Student: The target is an HTH domain-containing protein from Bacteroidota, with this sequence: MTRTEKNNLKVRILRLARLKSTGSPADLASRFDMSERNVKRLIHELRQEGYEIRYCPVRRSYVLEAVYQYMFLNIFFY

The starting binder is this antibody Fv: VH: QVQLVQSGAEVKKPGSSVKVSCKASGGTFSNPLTHWVRQAPGQGLEWIGRINMFFGTTNYNQKFKGRATITADKSTSTAYMELSSLRSEDTAVYYCARLRFSDEYGEDYWGQGTLVTVSS VL: QIQLTQSPSSLSASVGDRVTITCSASSSIDFLYWYQQKPGKAPKAWIYYASKLVSGVPSRFSGSGSGTDYTLTISSLQPEDFATYYCQQDEYNPWTFGGGTKVEIK

How does it sit on the target?

Tutor: Every structure and outcome here is predicted from models of the complex, with nothing measured. Numbering is sequential along each chain. Binder residues are marked heavy or light, and all others are the target's.

The light chain gathers around the helix bearing Lys40, Arg41 and His44. Heavy CDR3 follows that helix through Glu45, Gln48 and Glu49 and also reaches Lys6. Heavy CDR1 lies at the helix's end, while heavy CDR2 meets Glu52 and a hydrophobic patch of Val67, Tyr68 and Met71.

Student: The first round is heavy L99S, at a CDR3 leucine that only grazes Gln48. What happens?

Tutor: Predicted affinity is lower, so the start remains the parent, the design we build on and compare against. The variant has no reliable placement. The leucine may support the loop's shape, but its contacts don't explain the loss.

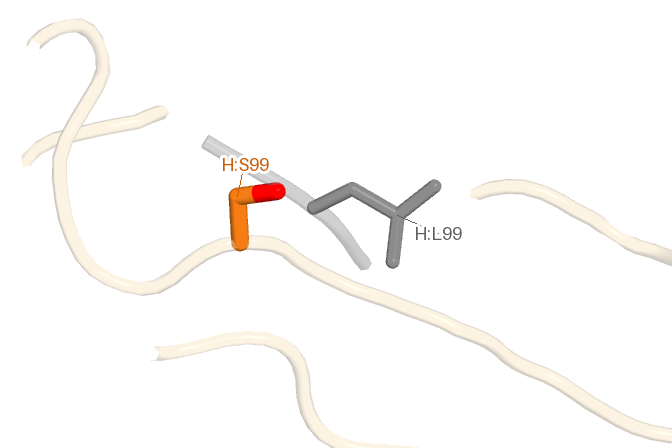
Heavy L99S, with no target residue near enough to draw; close-ups show the old side chain gray, the new one orange and target residues blue. The close-ups each come from a single predicted structure, whose polar contacts are dashed; some don't hold up in repeat predictions, and the text doesn't count them.

Student: What about heavy F55L? That CDR2 phenylalanine rests against Val67, Tyr68 and Met71.

Tutor: It scores above the parent and is carried forward. Leucine keeps Tyr68 and Met71 and trades Val67 for Phe72, which heavy Phe54 now reaches too. A smaller hydrophobic side chain may let the loop settle more comfortably on this patch.

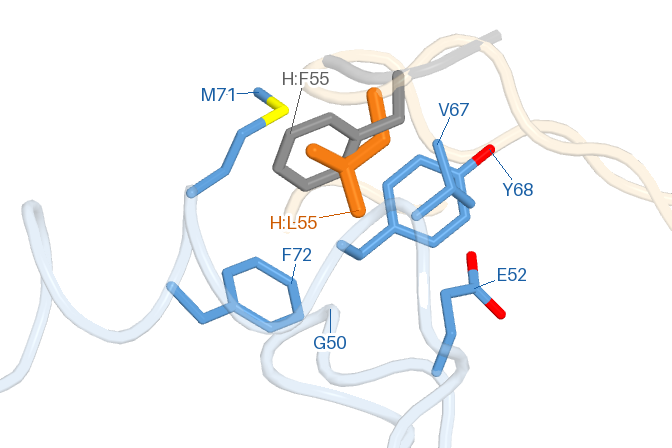
Heavy F55L with target Val67, Tyr68, Met71 and Phe72.

Student: Next is heavy R100N + light F31Y. The CDR3 arginine forms a salt bridge with Glu49, and the CDR1 phenylalanine lies across Lys40, Arg41 and His44.

Tutor: The modelled interaction gets much weaker. No dependable pose emerges, so I can't describe new contacts. Losing the charge pair could matter, as could the added hydroxyl, but the effects aren't separable.

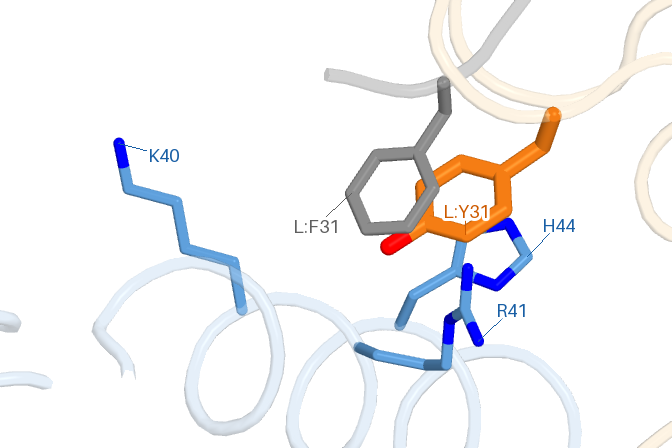
Light F31Y beside target Lys40, Arg41 and His44.

Student: And heavy L55W + light Y49N? The leucine touches Tyr68, Met71 and Phe72. The CDR2 tyrosine contacts Arg41 and His44, hydrogen bonding to the latter.

Tutor: This pair is predicted to diminish binding. The binder shifts, with tryptophan on Val67, Tyr68 and Ile75 and asparagine just brushing His44. Heavy Asp103 also loses its salt bridge to Arg41. Extra bulk at one site or lost aromatic packing at the other could be responsible.

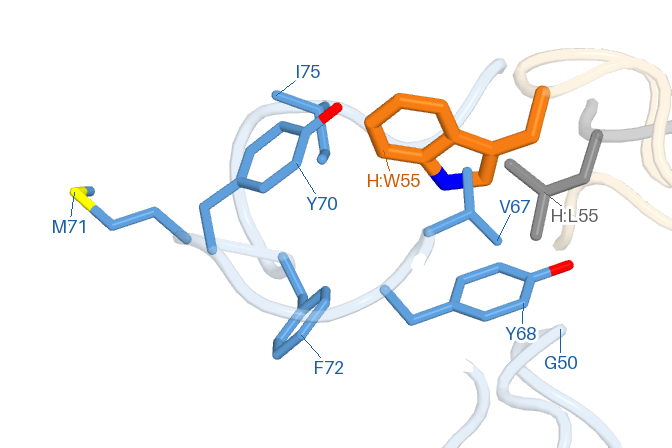
Heavy L55W among target Val67, Tyr68, Met71, Phe72 and Ile75.

Student: How about heavy F101L + light F31Y? Heavy Phe101, in CDR3, hydrogen bonds to Gln48 through its backbone, and light Phe31 covers Lys40, Arg41 and His44.

Tutor: It scores far below the parent. In an altered pose, leucine hardly reaches Gln48 and tyrosine keeps only His44. Both loops seem to lose their seating on the helix, though neither substitution can be blamed alone.

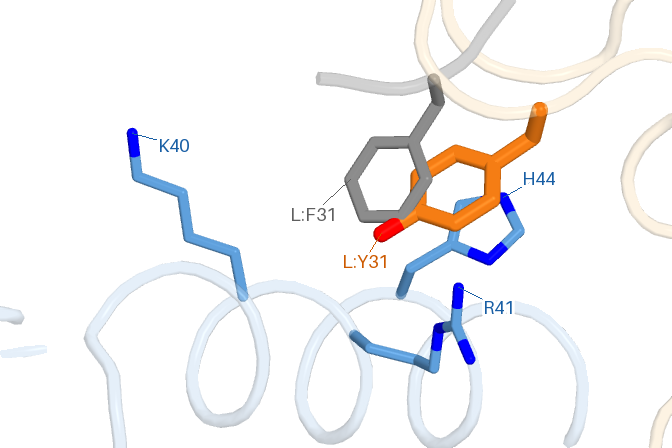
Light F31Y with target Lys40, Arg41 and His44.

Student: Then heavy F101S by itself, at the same residue whose backbone bonds to Gln48?

Tutor: Predicted affinity is much lower, and the model finds no convincing arrangement. Serine has the same backbone groups, so that bond alone doesn't explain it. I infer that the phenyl ring helps hold CDR3 in shape.

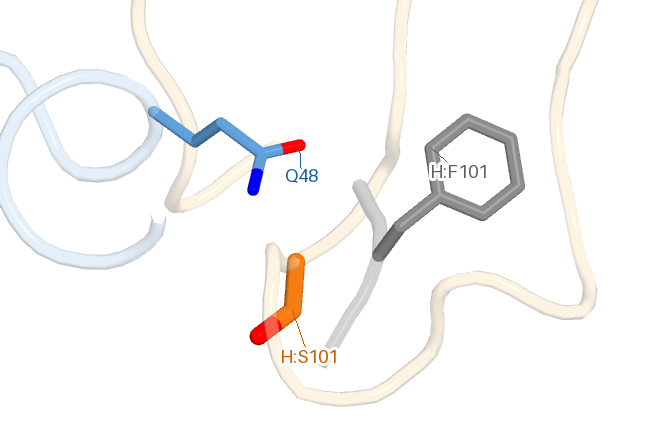
Heavy F101S laid onto the parent's pose, near target Gln48.

Student: What does light F31L do to the ring's contacts with Lys40, Arg41 and His44?

Tutor: The modelled interaction gets weaker. Leucine retains Arg41 and His44 but misses Lys40, and heavy CDR2 lets go of Phe72. A broad, flat ring probably covers the histidine and the long stems of these basic residues better than a branched side chain.

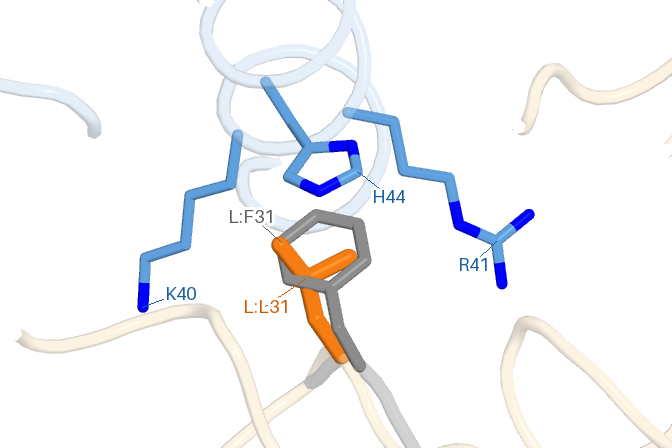
Light F31L against target Lys40, Arg41 and His44.

Student: Heavy T57H changes a CDR2 threonine that hydrogen bonds to Glu52. How does it fare?

Tutor: It is predicted to diminish binding sharply. Histidine leans on Tyr68 instead, while heavy Leu55 loses Tyr68 and Phe72. The larger side chain may crowd its neighbor off the hydrophobic patch.

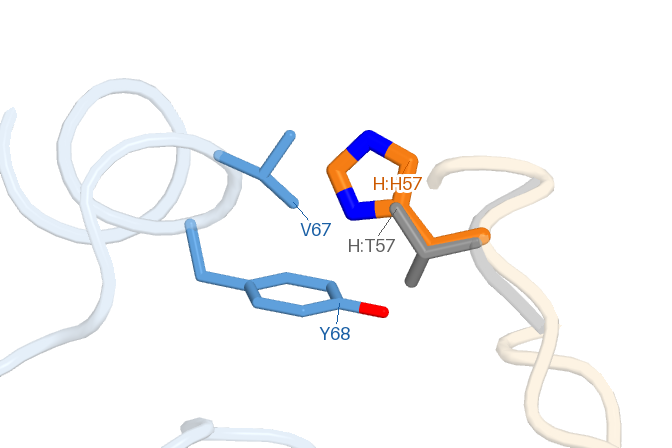
Heavy T57H near target Val67 and Tyr68, with the old binder laid onto the new pose.

Student: What about heavy R100Y, replacing the arginine paired with Glu49?

Tutor: Predicted affinity is higher, and this becomes the parent. Tyrosine packs against Gln48 and Glu49 and hydrogen bonds to Glu49, while heavy Leu33 gains Gly50. Packing combined with a polar tip apparently outweighs the salt bridge, even though the Phe72 contacts and the bond from heavy Thr57 to Glu52 disappear.

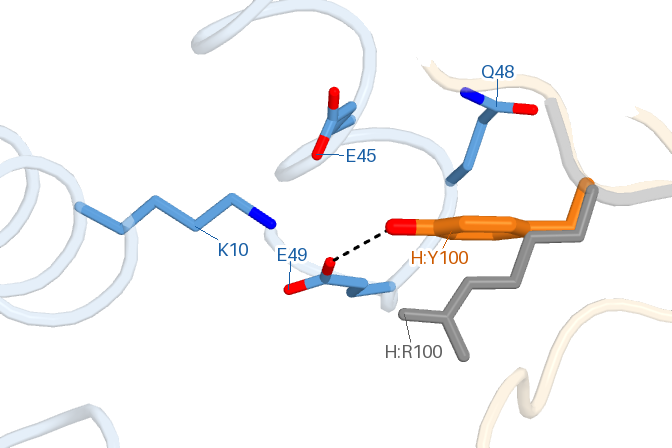
Heavy R100Y with target Lys10, Glu45, Gln48 and Glu49.

Student: Now heavy P32K + Y100N. The CDR1 proline sits on Glu49 and Gly50, and the tyrosine holds Gln48 and Glu49.

Tutor: That scores far below the parent. The binder moves, leaving lysine skimming Gln48 and Gly50 and asparagine scarcely meeting Gln48. Neither engages Glu49, which suggests that offering a nearby positive charge is no replacement for a close fit.

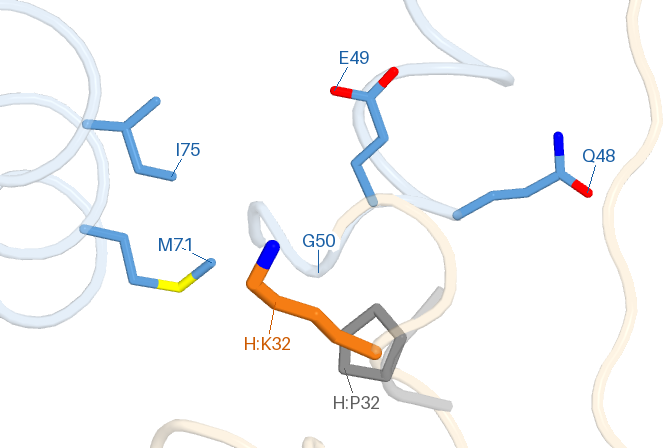
Heavy P32K near target Gln48, Glu49 and Gly50.

Student: And heavy Y100F + light K52N? The tyrosine packs and hydrogen bonds at Glu49, while the CDR2 lysine sits near the similarly charged Arg41.

Tutor: The modelled interaction gets far weaker. The pose changes, and phenylalanine still lies on Gln48 and Glu49 without the hydrogen bond, while asparagine makes no lasting contact. The missing hydroxyl is a plausible cause, but the light substitution may contribute.

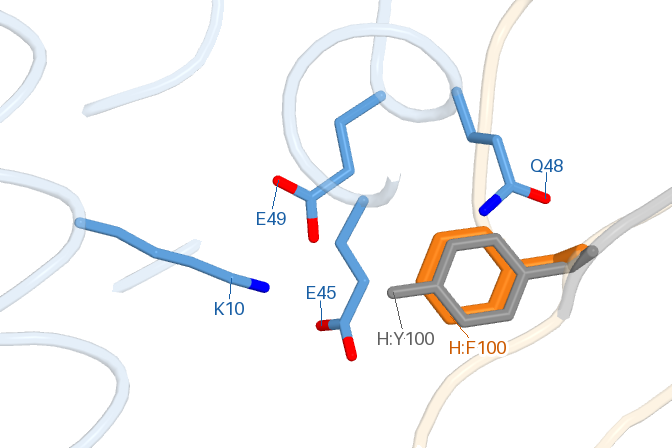
Heavy Y100F beside target Lys10, Glu45, Gln48 and Glu49.

Student: Heavy Y100S + light F31Y changes the ring on Gln48 and Glu49 and the ring on Lys40, Arg41 and His44. What follows?

Tutor: Much lower predicted affinity. Serine has no stable partner, light Tyr31 misses Lys40, and the repositioned binder loses the salt bridge from light Asp30 to Lys40. Light F31Y has always come with a heavy CDR3 substitution, so its own cost is unknown.

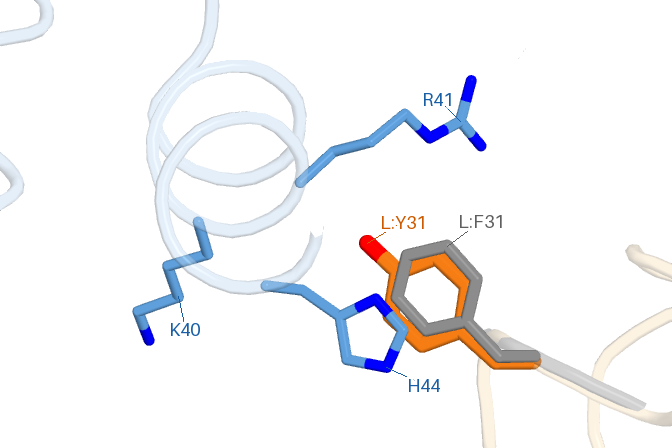
Light F31Y with target Lys40, Arg41 and His44, the old binder laid onto the new pose.

Student: What about heavy N31S + D103P? The CDR1 asparagine grazes Gln48. The CDR3 aspartate forms a salt bridge with Arg41 but lies near Glu45.

Tutor: Together they are predicted to boost binding, and both join the parent. Serine hydrogen bonds to the Gln48 backbone, and proline lightly touches Lys6, Arg41 and Glu45. Heavy Thr28 gains Phe76, Phe77 and Tyr78, although light Tyr49 loses His44. Serine may let CDR1 approach more closely, while proline may stiffen CDR3 and relieve repulsion from Glu45. Either could supply the gain.

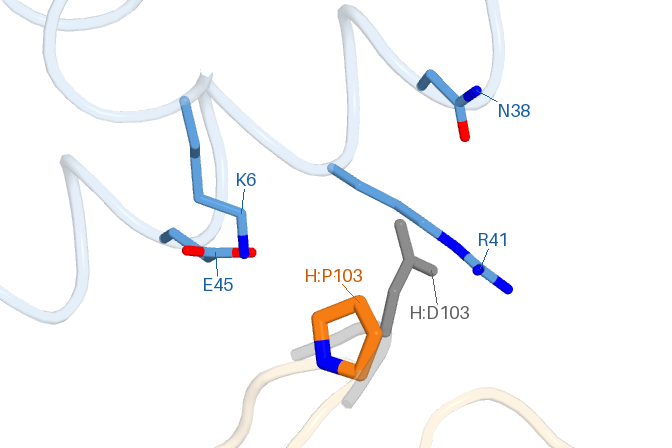
Heavy D103P among target Lys6, Asn38, Arg41 and Glu45.

Student: And heavy Y100V alone, where tyrosine covers Gln48 and bonds to Glu49?

Tutor: It scores below the parent. Valine makes only glancing contact with Gln48 and none with Glu49. Being hydrophobic seems insufficient here, since valine lacks both tyrosine's reach and its hydroxyl.

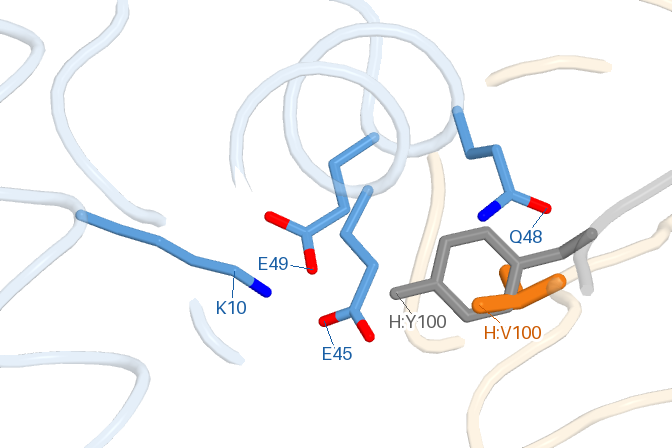
Heavy Y100V with target Lys10, Glu45, Gln48 and Glu49.

Student: Light D30Y + Y33Q alters two CDR1 residues, one salt-bridged to Lys40 and the other hydrogen bonded to His44. What happens?

Tutor: Predicted affinity is far lower. Neither replacement finds a consistent contact, the binder shifts, and heavy Thr28 leaves the target's aromatic tail. Those polar links probably help orient the whole Fv, though this round cannot rank them.

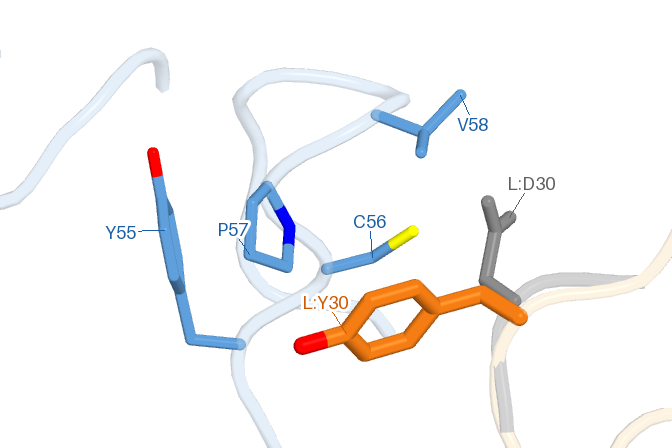
Light D30Y with target Tyr55, Cys56, Pro57 and Val58, the old binder laid onto the new pose.

Student: How about heavy F101N + P103Y? The phenylalanine's backbone bonds to Gln48, and the proline brushes Lys6, Arg41 and Glu45.

Tutor: The modelled interaction weakens greatly. Asparagine rests on His44 without the Gln48 bond, tyrosine finds no regular partner, and heavy CDR2 loses Met71. A reshaped CDR3 would fit the other results at heavy 101, but removing the proline may also matter.

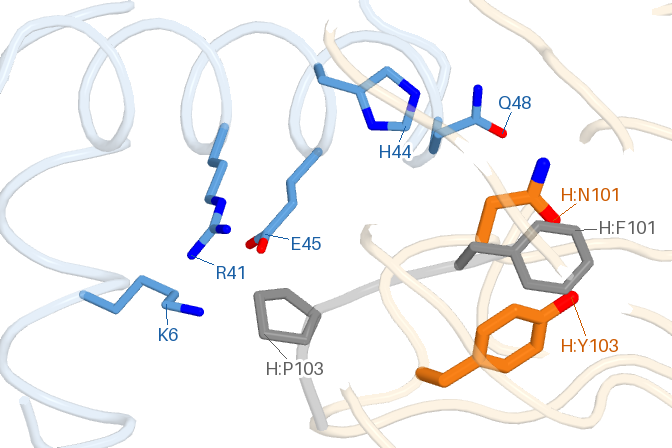
Heavy F101N + P103Y with target Lys6, Arg41, His44, Glu45 and Gln48.

Student: And heavy P32A + light F31P? The proline now contacts Glu49, Gly50 and Phe77, and the phenylalanine still spans Lys40, Arg41 and His44.

Tutor: The pair is predicted to diminish binding. Alanine keeps Glu49 and makes a backbone-to-backbone hydrogen bond with Gln48, but light Pro31 only skims Arg41. Heavy CDR1 also loses contacts with Phe77 and Tyr78. Reduced packing on either chain could outweigh the new bond.

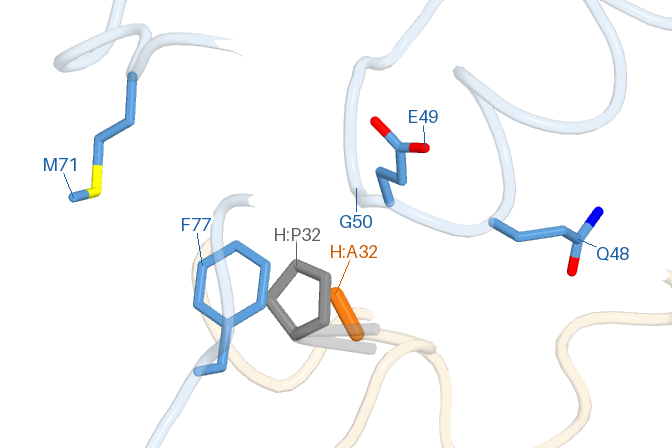
Heavy P32A beside target Gln48, Glu49, Gly50, Met71 and Phe77.

Student: Which design ranks highest overall?

Tutor: The one carrying heavy N31S + F55L + R100Y + D103P, with the light chain unchanged. Its predicted affinity is much higher than the start's, and its interface is modelled with confidence.

Its sequence is: VH: QVQLVQSGAEVKKPGSSVKVSCKASGGTFSSPLTHWVRQAPGQGLEWIGRINMFLGTTNYNQKFKGRATITADKSTSTAYMELSSLRSEDTAVYYCARLYFSPEYGEDYWGQGTLVTVSS VL: QIQLTQSPSSLSASVGDRVTITCSASSSIDFLYWYQQKPGKAPKAWIYYASKLVSGVPSRFSGSGSGTDYTLTISSLQPEDFATYYCQQDEYNPWTFGGGTKVEIK

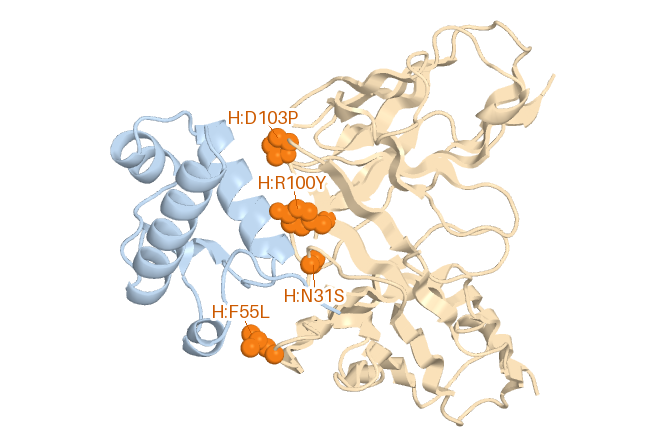
The whole final complex, with the target pale blue, the binder pale orange and side chains that differ from the start as orange spheres.

Student: So what does this target want from a binder?

Tutor: The predictions favor close coverage of the helix from Lys40 to Glu49. At one end, that means an acidic light Asp30 for Lys40, a phenyl ring at light 31, and hydrogen bonds to His44 from light Tyr33 and light Asp90. At the other, it means tyrosine at heavy 100, which both packs and bonds to Glu49. Heavy Leu99 and heavy Phe101 are preferred to serine, probably for loop support. Serine at heavy 31 and proline at heavy 103 are favored as a pair.

Around that core, heavy Glu104 pairs with Lys6 and heavy Arg50 with Glu52. A medium-sized hydrophobic residue at heavy 55 suits Tyr68 and Met71, while heavy Thr28, heavy Phe29 and heavy Pro32 meet the aromatic tail.

The predictions argue against shrinking heavy 99, 100 or 101 to a small side chain, putting a bulky histidine at heavy 57, or removing the ring at light 31. They also disfavor giving up the polar links from light Asp30 and light Tyr33 together.